The starting design is a 63-residue, three-helix minibinder directed against a bacterial nucleotidyl transferase of the AbiEii/AbiGii toxin family.

Target sequence: MKDFYDLLALSRLFEFDGKLLTQAIRATFERRNTPLPRETPLGLSAAFAEDNEKARQWSAFVGREPLLLRPSNFSAAIIGIAEFVLPPLHACAFDEGFERRWTAGGPWT

Starting binder sequence: MTPAERAENDRKDHAFLRRALAPLVPPSDLDYFDRLFEEEKRKTGLMIGLGSLFRIVYGPDAN

The binder's third helix supplies much of the interface, setting L50, L53, F54, I56, V57 and Y58 against a largely nonpolar surface that includes target F4, L7, I25 and F29. On the first helix, binder L17 and L21 cover target L10, F14 and F16, while binder D13 pairs with target R31 and R32. All structures here are predicted, and the binding outcomes are computed from them rather than measured. Each candidate is made from, and compared with, the parent sequence, meaning the best binder so far.

## Candidate 1: position 29

With D to A at position 29, the predicted interaction with the target is weakened. Binder D29, on the second helix, has no consistent target partner, yet the variant cannot be placed reliably on the target. The contacts do not explain this result, and the parent sequence stands.

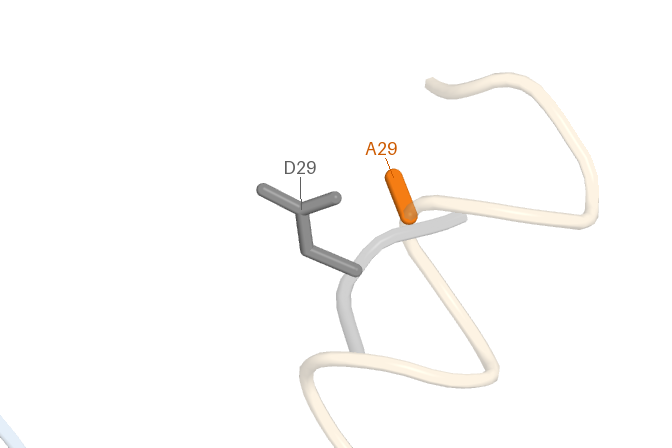
D to A at position 29, overlaid on the parent's pose, with the old side chain gray and the new orange; target residues, blue elsewhere, are too distant to appear. Dashes in these pictures mark polar contacts in a single prediction; only those that persist from model to model count as bonds in the text.

## Candidate 2: positions 9 and 63

For N to Y at positions 9 and 63, the prediction is, in a word, worse. Binder N9 hydrogen bonds to target R31, and binder N63 only grazes target R32. No dependable complex emerges with the tyrosines, possibly because the hydrogen bond is disturbed, and neither is kept.

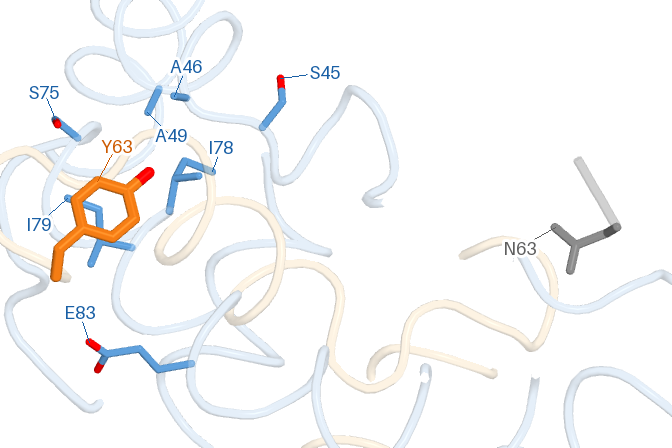
N to Y at position 63, overlaid on the parent's pose, with target S45, A46, I78 and I79.

## Candidate 3: positions 16 and 55

Together, F to L at position 16 and R to D at position 55 leave predicted binding about where it was. Binder L16 keeps the contact with target A27 and adds A24. Binder D55 gives up a salt bridge to target D3 and puts a like charge beside it, but removes the positive charge near target R32. These effects may cancel, and the parent sequence is unchanged.

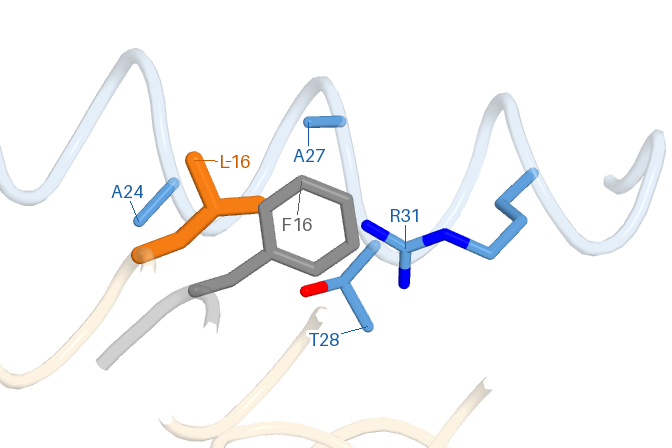
F to L at position 16, with target A24, A27, T28 and R31.

## Candidate 4: positions 17 and 52

In the variant with L to I at position 17 and S to P at position 52, the modelled interaction is weakened. Binder L17 rests on target L10 and F16, and binder S52 hydrogen bonds to target D3. Proline lacks the hydroxyl and can distort a helix, while isoleucine branches closer to the backbone than leucine. Either could account for the uncertain placement, and both are dropped.

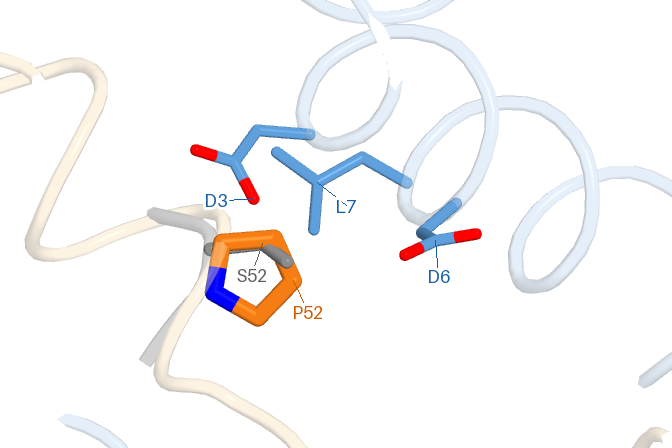
S to P at position 52, with target D3, D6 and L7.

## Candidate 5: positions 46 and 53

The computed verdict on L to Y at position 46 and L to H at position 53 is worse. Binder L46 has no regular contact, but binder L53 nestles among target L7, I25, F29 and V85. Polar histidine probably suits that site poorly, although the edits are not separated and no reliable complex is obtained. Neither is retained.

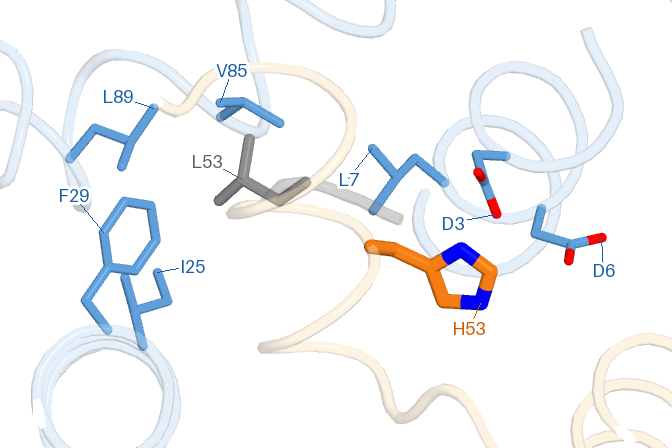
L to H at position 53, with target L7, I25, F29 and V85.

## Candidate 6: positions 16 and 29

Combining F to D at position 16 with D to A at position 29 pushes predicted binding upward. Where the phenylalanine lay against target A27, binder D16 meets target A24 and forms a salt bridge with target R31, which loses its hydrogen bond to binder N9. Binder A29 makes no lasting contact. Since that alanine alone fares worse in candidate 1, the gain appears to come from D16 and its charge pairing. Both edits enter the parent sequence.

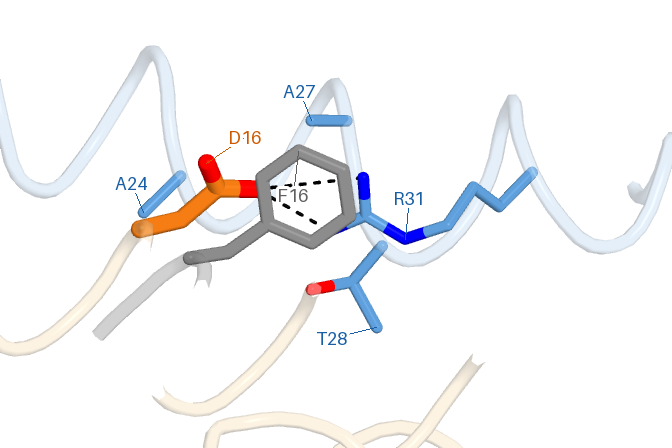
F to D at position 16, with target A24, A27, T28 and R31.

## Candidate 7: positions 43, 48 and 53

With K to V at position 43, I to N at position 48 and L to S at position 53, the predicted interaction is greatly weakened. Binder K43 only brushes target P66, whereas binder I48 lies on target D6 and L10, and binder L53 on target I25, F29 and V85. Making these two hydrophobic residues polar plausibly explains why no clear binding arrangement is found. The edits are discarded.

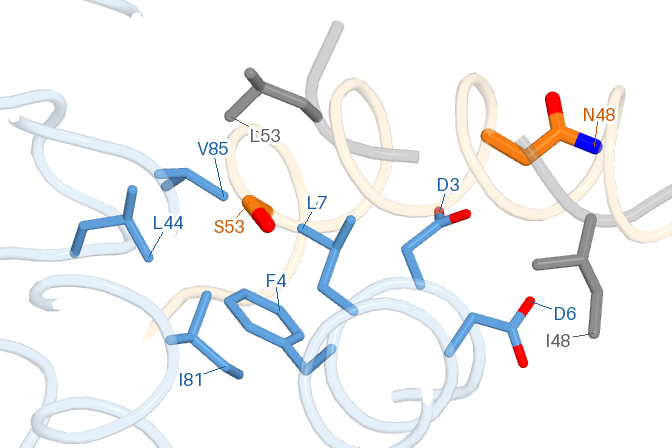
L to S at position 53 and I to N at position 48, overlaid on the parent's pose, with target D6, L7 and V85.

## Candidate 8: positions 20, 21 and 63

For A to G at position 20, L to E at position 21 and N to D at position 63, the prediction is, in short, far worse. Binder A20 touches target L20 and L21 and shares a backbone hydrogen bond with target D17. Binder L21 lies against target F14 and F16, while binder N63 is peripheral. Glycine may loosen the helix, and glutamate would bring a charge to an aromatic patch. The variant's placement is unresolved, and it is set aside.

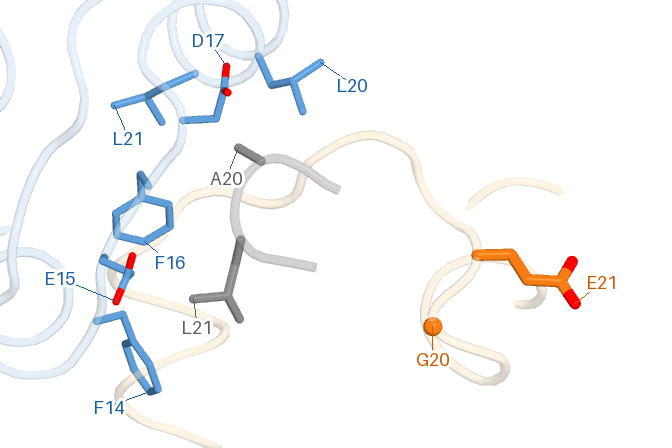
A to G at position 20 and L to E at position 21, overlaid on the parent's pose, with target F14, F16, D17 and L20.

## Candidate 9: position 52

On its own, S to V at position 52 pushes predicted binding sharply downward. Binder S52 fits against target D3 and L7 and hydrogen bonds to the aspartate. Valine is bulkier and has no hydroxyl, so the absence of a convincing complex suggests that this site needs a small, polar side chain. Serine stays.

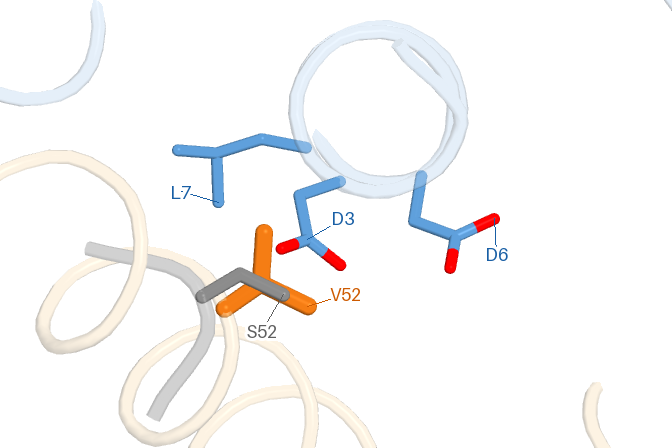
S to V at position 52, with target D3, D6 and L7.

## Candidate 10: positions 17, 21 and 48

In the variant with L to A at position 17, L to V at position 21 and I to A at position 48, the computed interaction is much weakened. The original side chains jointly cover target L10, F14 and F16. Shortening all three probably leaves this patch underpacked, although no trustworthy structure shows it. The parent sequence is retained.

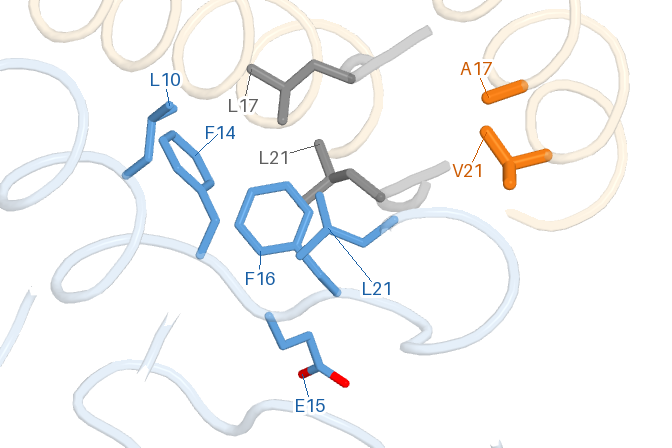
L to A at position 17 and L to V at position 21, overlaid on the parent's pose, with target L10, F14 and F16.

## Candidate 11: positions 51, 54 and 56

The computed verdict on G to R at position 51, F to Y at position 54 and I to T at position 56 is far worse. Binder G51 skims target T28 and R32, and binder F54 contacts target F29, R32 and T34. Binder I56 sits among target D3, F4, L7, G43 and L44. Repulsion from target R32, crowding by the tyrosine hydroxyl or lost hydrophobic packing could each contribute. The variant has no well-defined placement and is not kept.

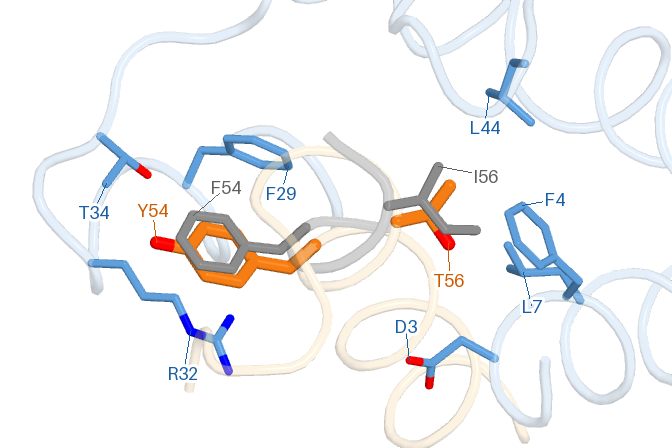
I to T at position 56 and F to Y at position 54, with target F4, L7, F29, R32 and T34.

## Candidate 12: positions 52 and 56

Pairing S to Y at position 52 with I to W at position 56 drives predicted binding steeply downward. Both original binder residues lie against target D3 and L7, where two large rings are unlikely to fit. No credible complex is obtained, and both edits are dropped.

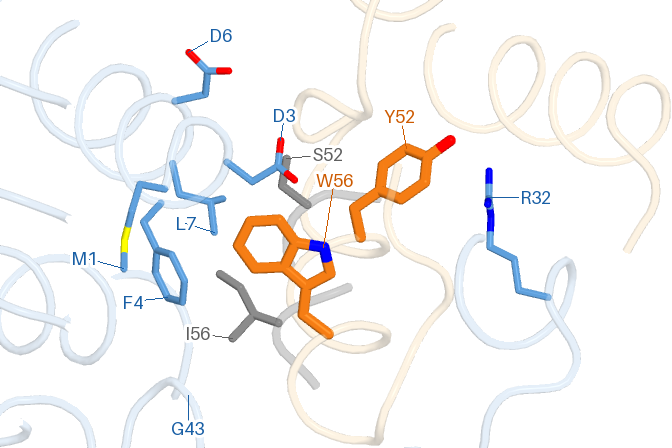
I to W at position 56 and S to Y at position 52, with target D3, F4, L7 and G43.

## Candidate 13: positions 17, 40 and 56

With L to P at position 17, E to N at position 40 and I to E at position 56, the modelled interaction is severely weakened. Proline may disrupt the first helix where it meets target L10 and F16. Asparagine cannot keep the salt bridge from binder E40 to target K2, and binder E56 would put a charge among target F4, L7 and L44, near the acidic D3. The binder cannot be positioned with confidence, and the parent sequence stands.

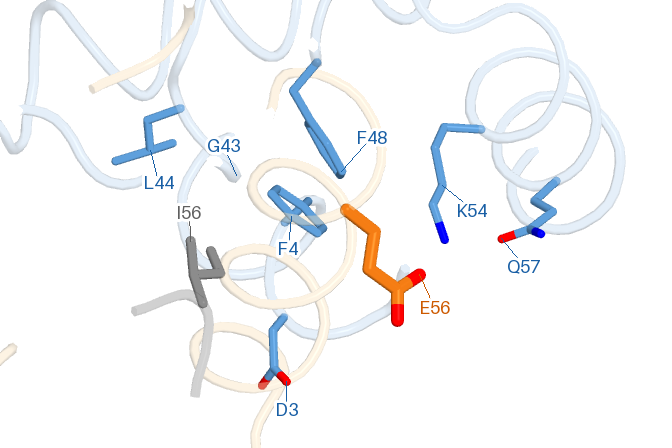
I to E at position 56, overlaid on the parent's pose, with target D3, F4, G43 and L44.

## Candidate 14: position 21

For L to F at position 21, the prediction is, simply put, far better. Binder F21 keeps the leucine's partners, target F14 and F16, although binder L24 loses contact with target D17. The larger aromatic side chain probably fills this patch more completely. The gain belongs to this single edit, which joins the parent sequence.

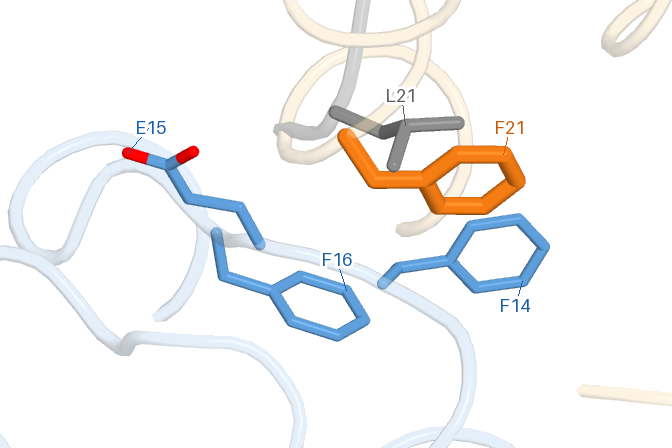
L to F at position 21, with target F14, E15 and F16.

## Candidate 15: positions 21, 40 and 47

Together, F to M at position 21, E to T at position 40 and M to P at position 47 push predicted binding upward. Binder M21 still lies on target F14 and F16. Binder T40 forfeits the salt bridge to target K2 but removes a negative charge near target D6, which binder P47 now lightly touches.

Elsewhere, binder P23, L24 and V25 gain contacts with target L20, D17 and E15, respectively. Binder F37 leaves target F14, and binder R55 is no longer close to target R32. Reduced repulsion and closer loop packing may both help, but no edit can be credited alone. All three are carried forward.

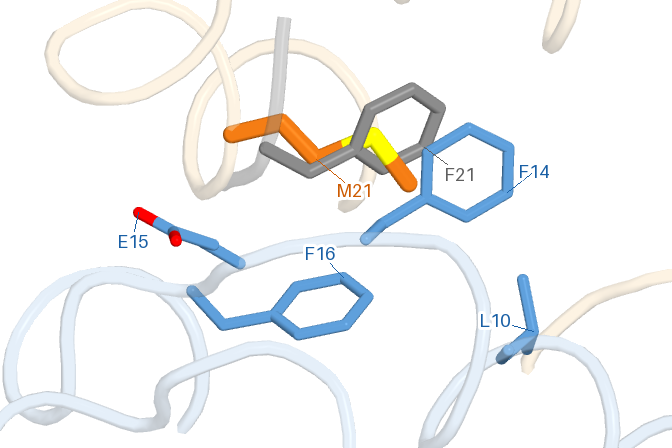
F to M at position 21, with target L10, F14, E15 and F16.

## Candidate 16: positions 36 and 54

In the variant with L to E at position 36 and F to H at position 54, the predicted interaction is preserved. Binder E36 loses the leucine's contact with target L67, and binder P23 parts from target L20. Binder H54 remains against target F29 and R32 and now hydrogen bonds to target T34, which may offset those losses. The parent sequence is unchanged.

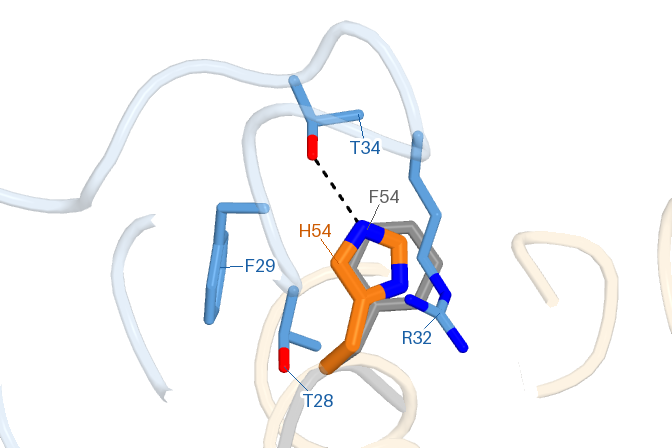
F to H at position 54, with target T28, F29, R32 and T34.

## Candidate 17: positions 12, 21 and 24

The computed verdict on K to R at position 12, M to I at position 21 and L to H at position 24 is worse. Binder R12 still lies along target R31 but brings like charges close, and binder I21 retains target F14 and F16. Whereas binder L24 contacts target E15, F16, D17 and R101, histidine only just reaches R101, and binder V25 also loses target E15. Poorer loop packing and added repulsion are plausible causes. None of the edits is kept.

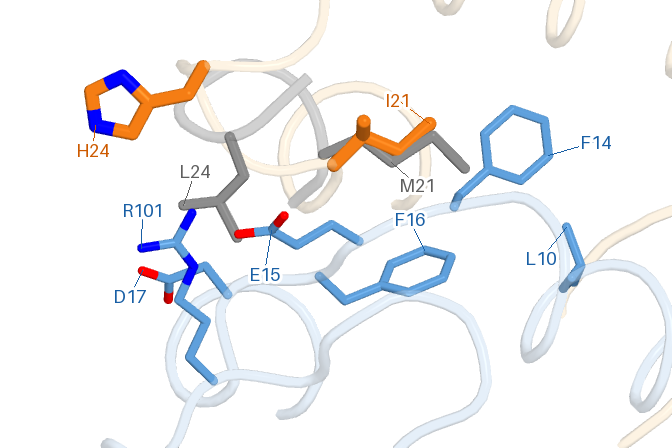
L to H at position 24 and M to I at position 21, with target F14, E15, F16, D17 and R101.

## What the predictions favor

The best design overall is candidate 15, which has a confidently modelled interface and is predicted to bind far better than the start. It differs from the start in carrying D16, M21, A29, T40 and P47.

Final binder sequence: MTPAERAENDRKDHADLRRAMAPLVPPSALDYFDRLFEETKRKTGLPIGLGSLFRIVYGPDAN

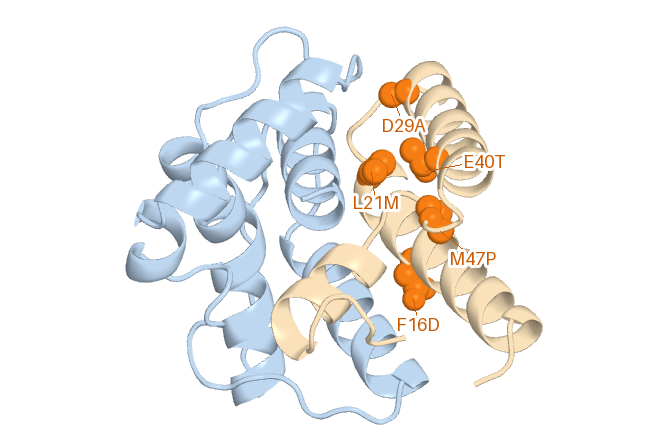
The final complex, with the target pale blue, the binder pale orange and the side chains that differ from the start as orange spheres.

The predictions favor a binder that covers two hydrophobic regions. On the surface around target L7, I25 and F29, binder L50, L53, I56, V57 and Y58 supply the packing, with a small, polar S52 bonded to target D3. Position 54 holds a ring, either phenylalanine or, in the one combination tried, histidine. Around target L10, F14 and F16, full-sized nonpolar side chains are favored at binder positions 17, 21, 24 and 48. At position 21, phenylalanine clearly outperforms leucine, and methionine serves in the best combination.

Beside these regions, the predictions favor acidic residues at binder positions 10, 13 and 16, facing target R31 and R32, and possibly a neutral residue at position 40, near target D6. They argue against valine at position 52 and, on the less direct evidence of combined edits, against shortened or charged side chains in the hydrophobic regions, large rings at positions 52 and 56, and proline at helical positions 17 and 52.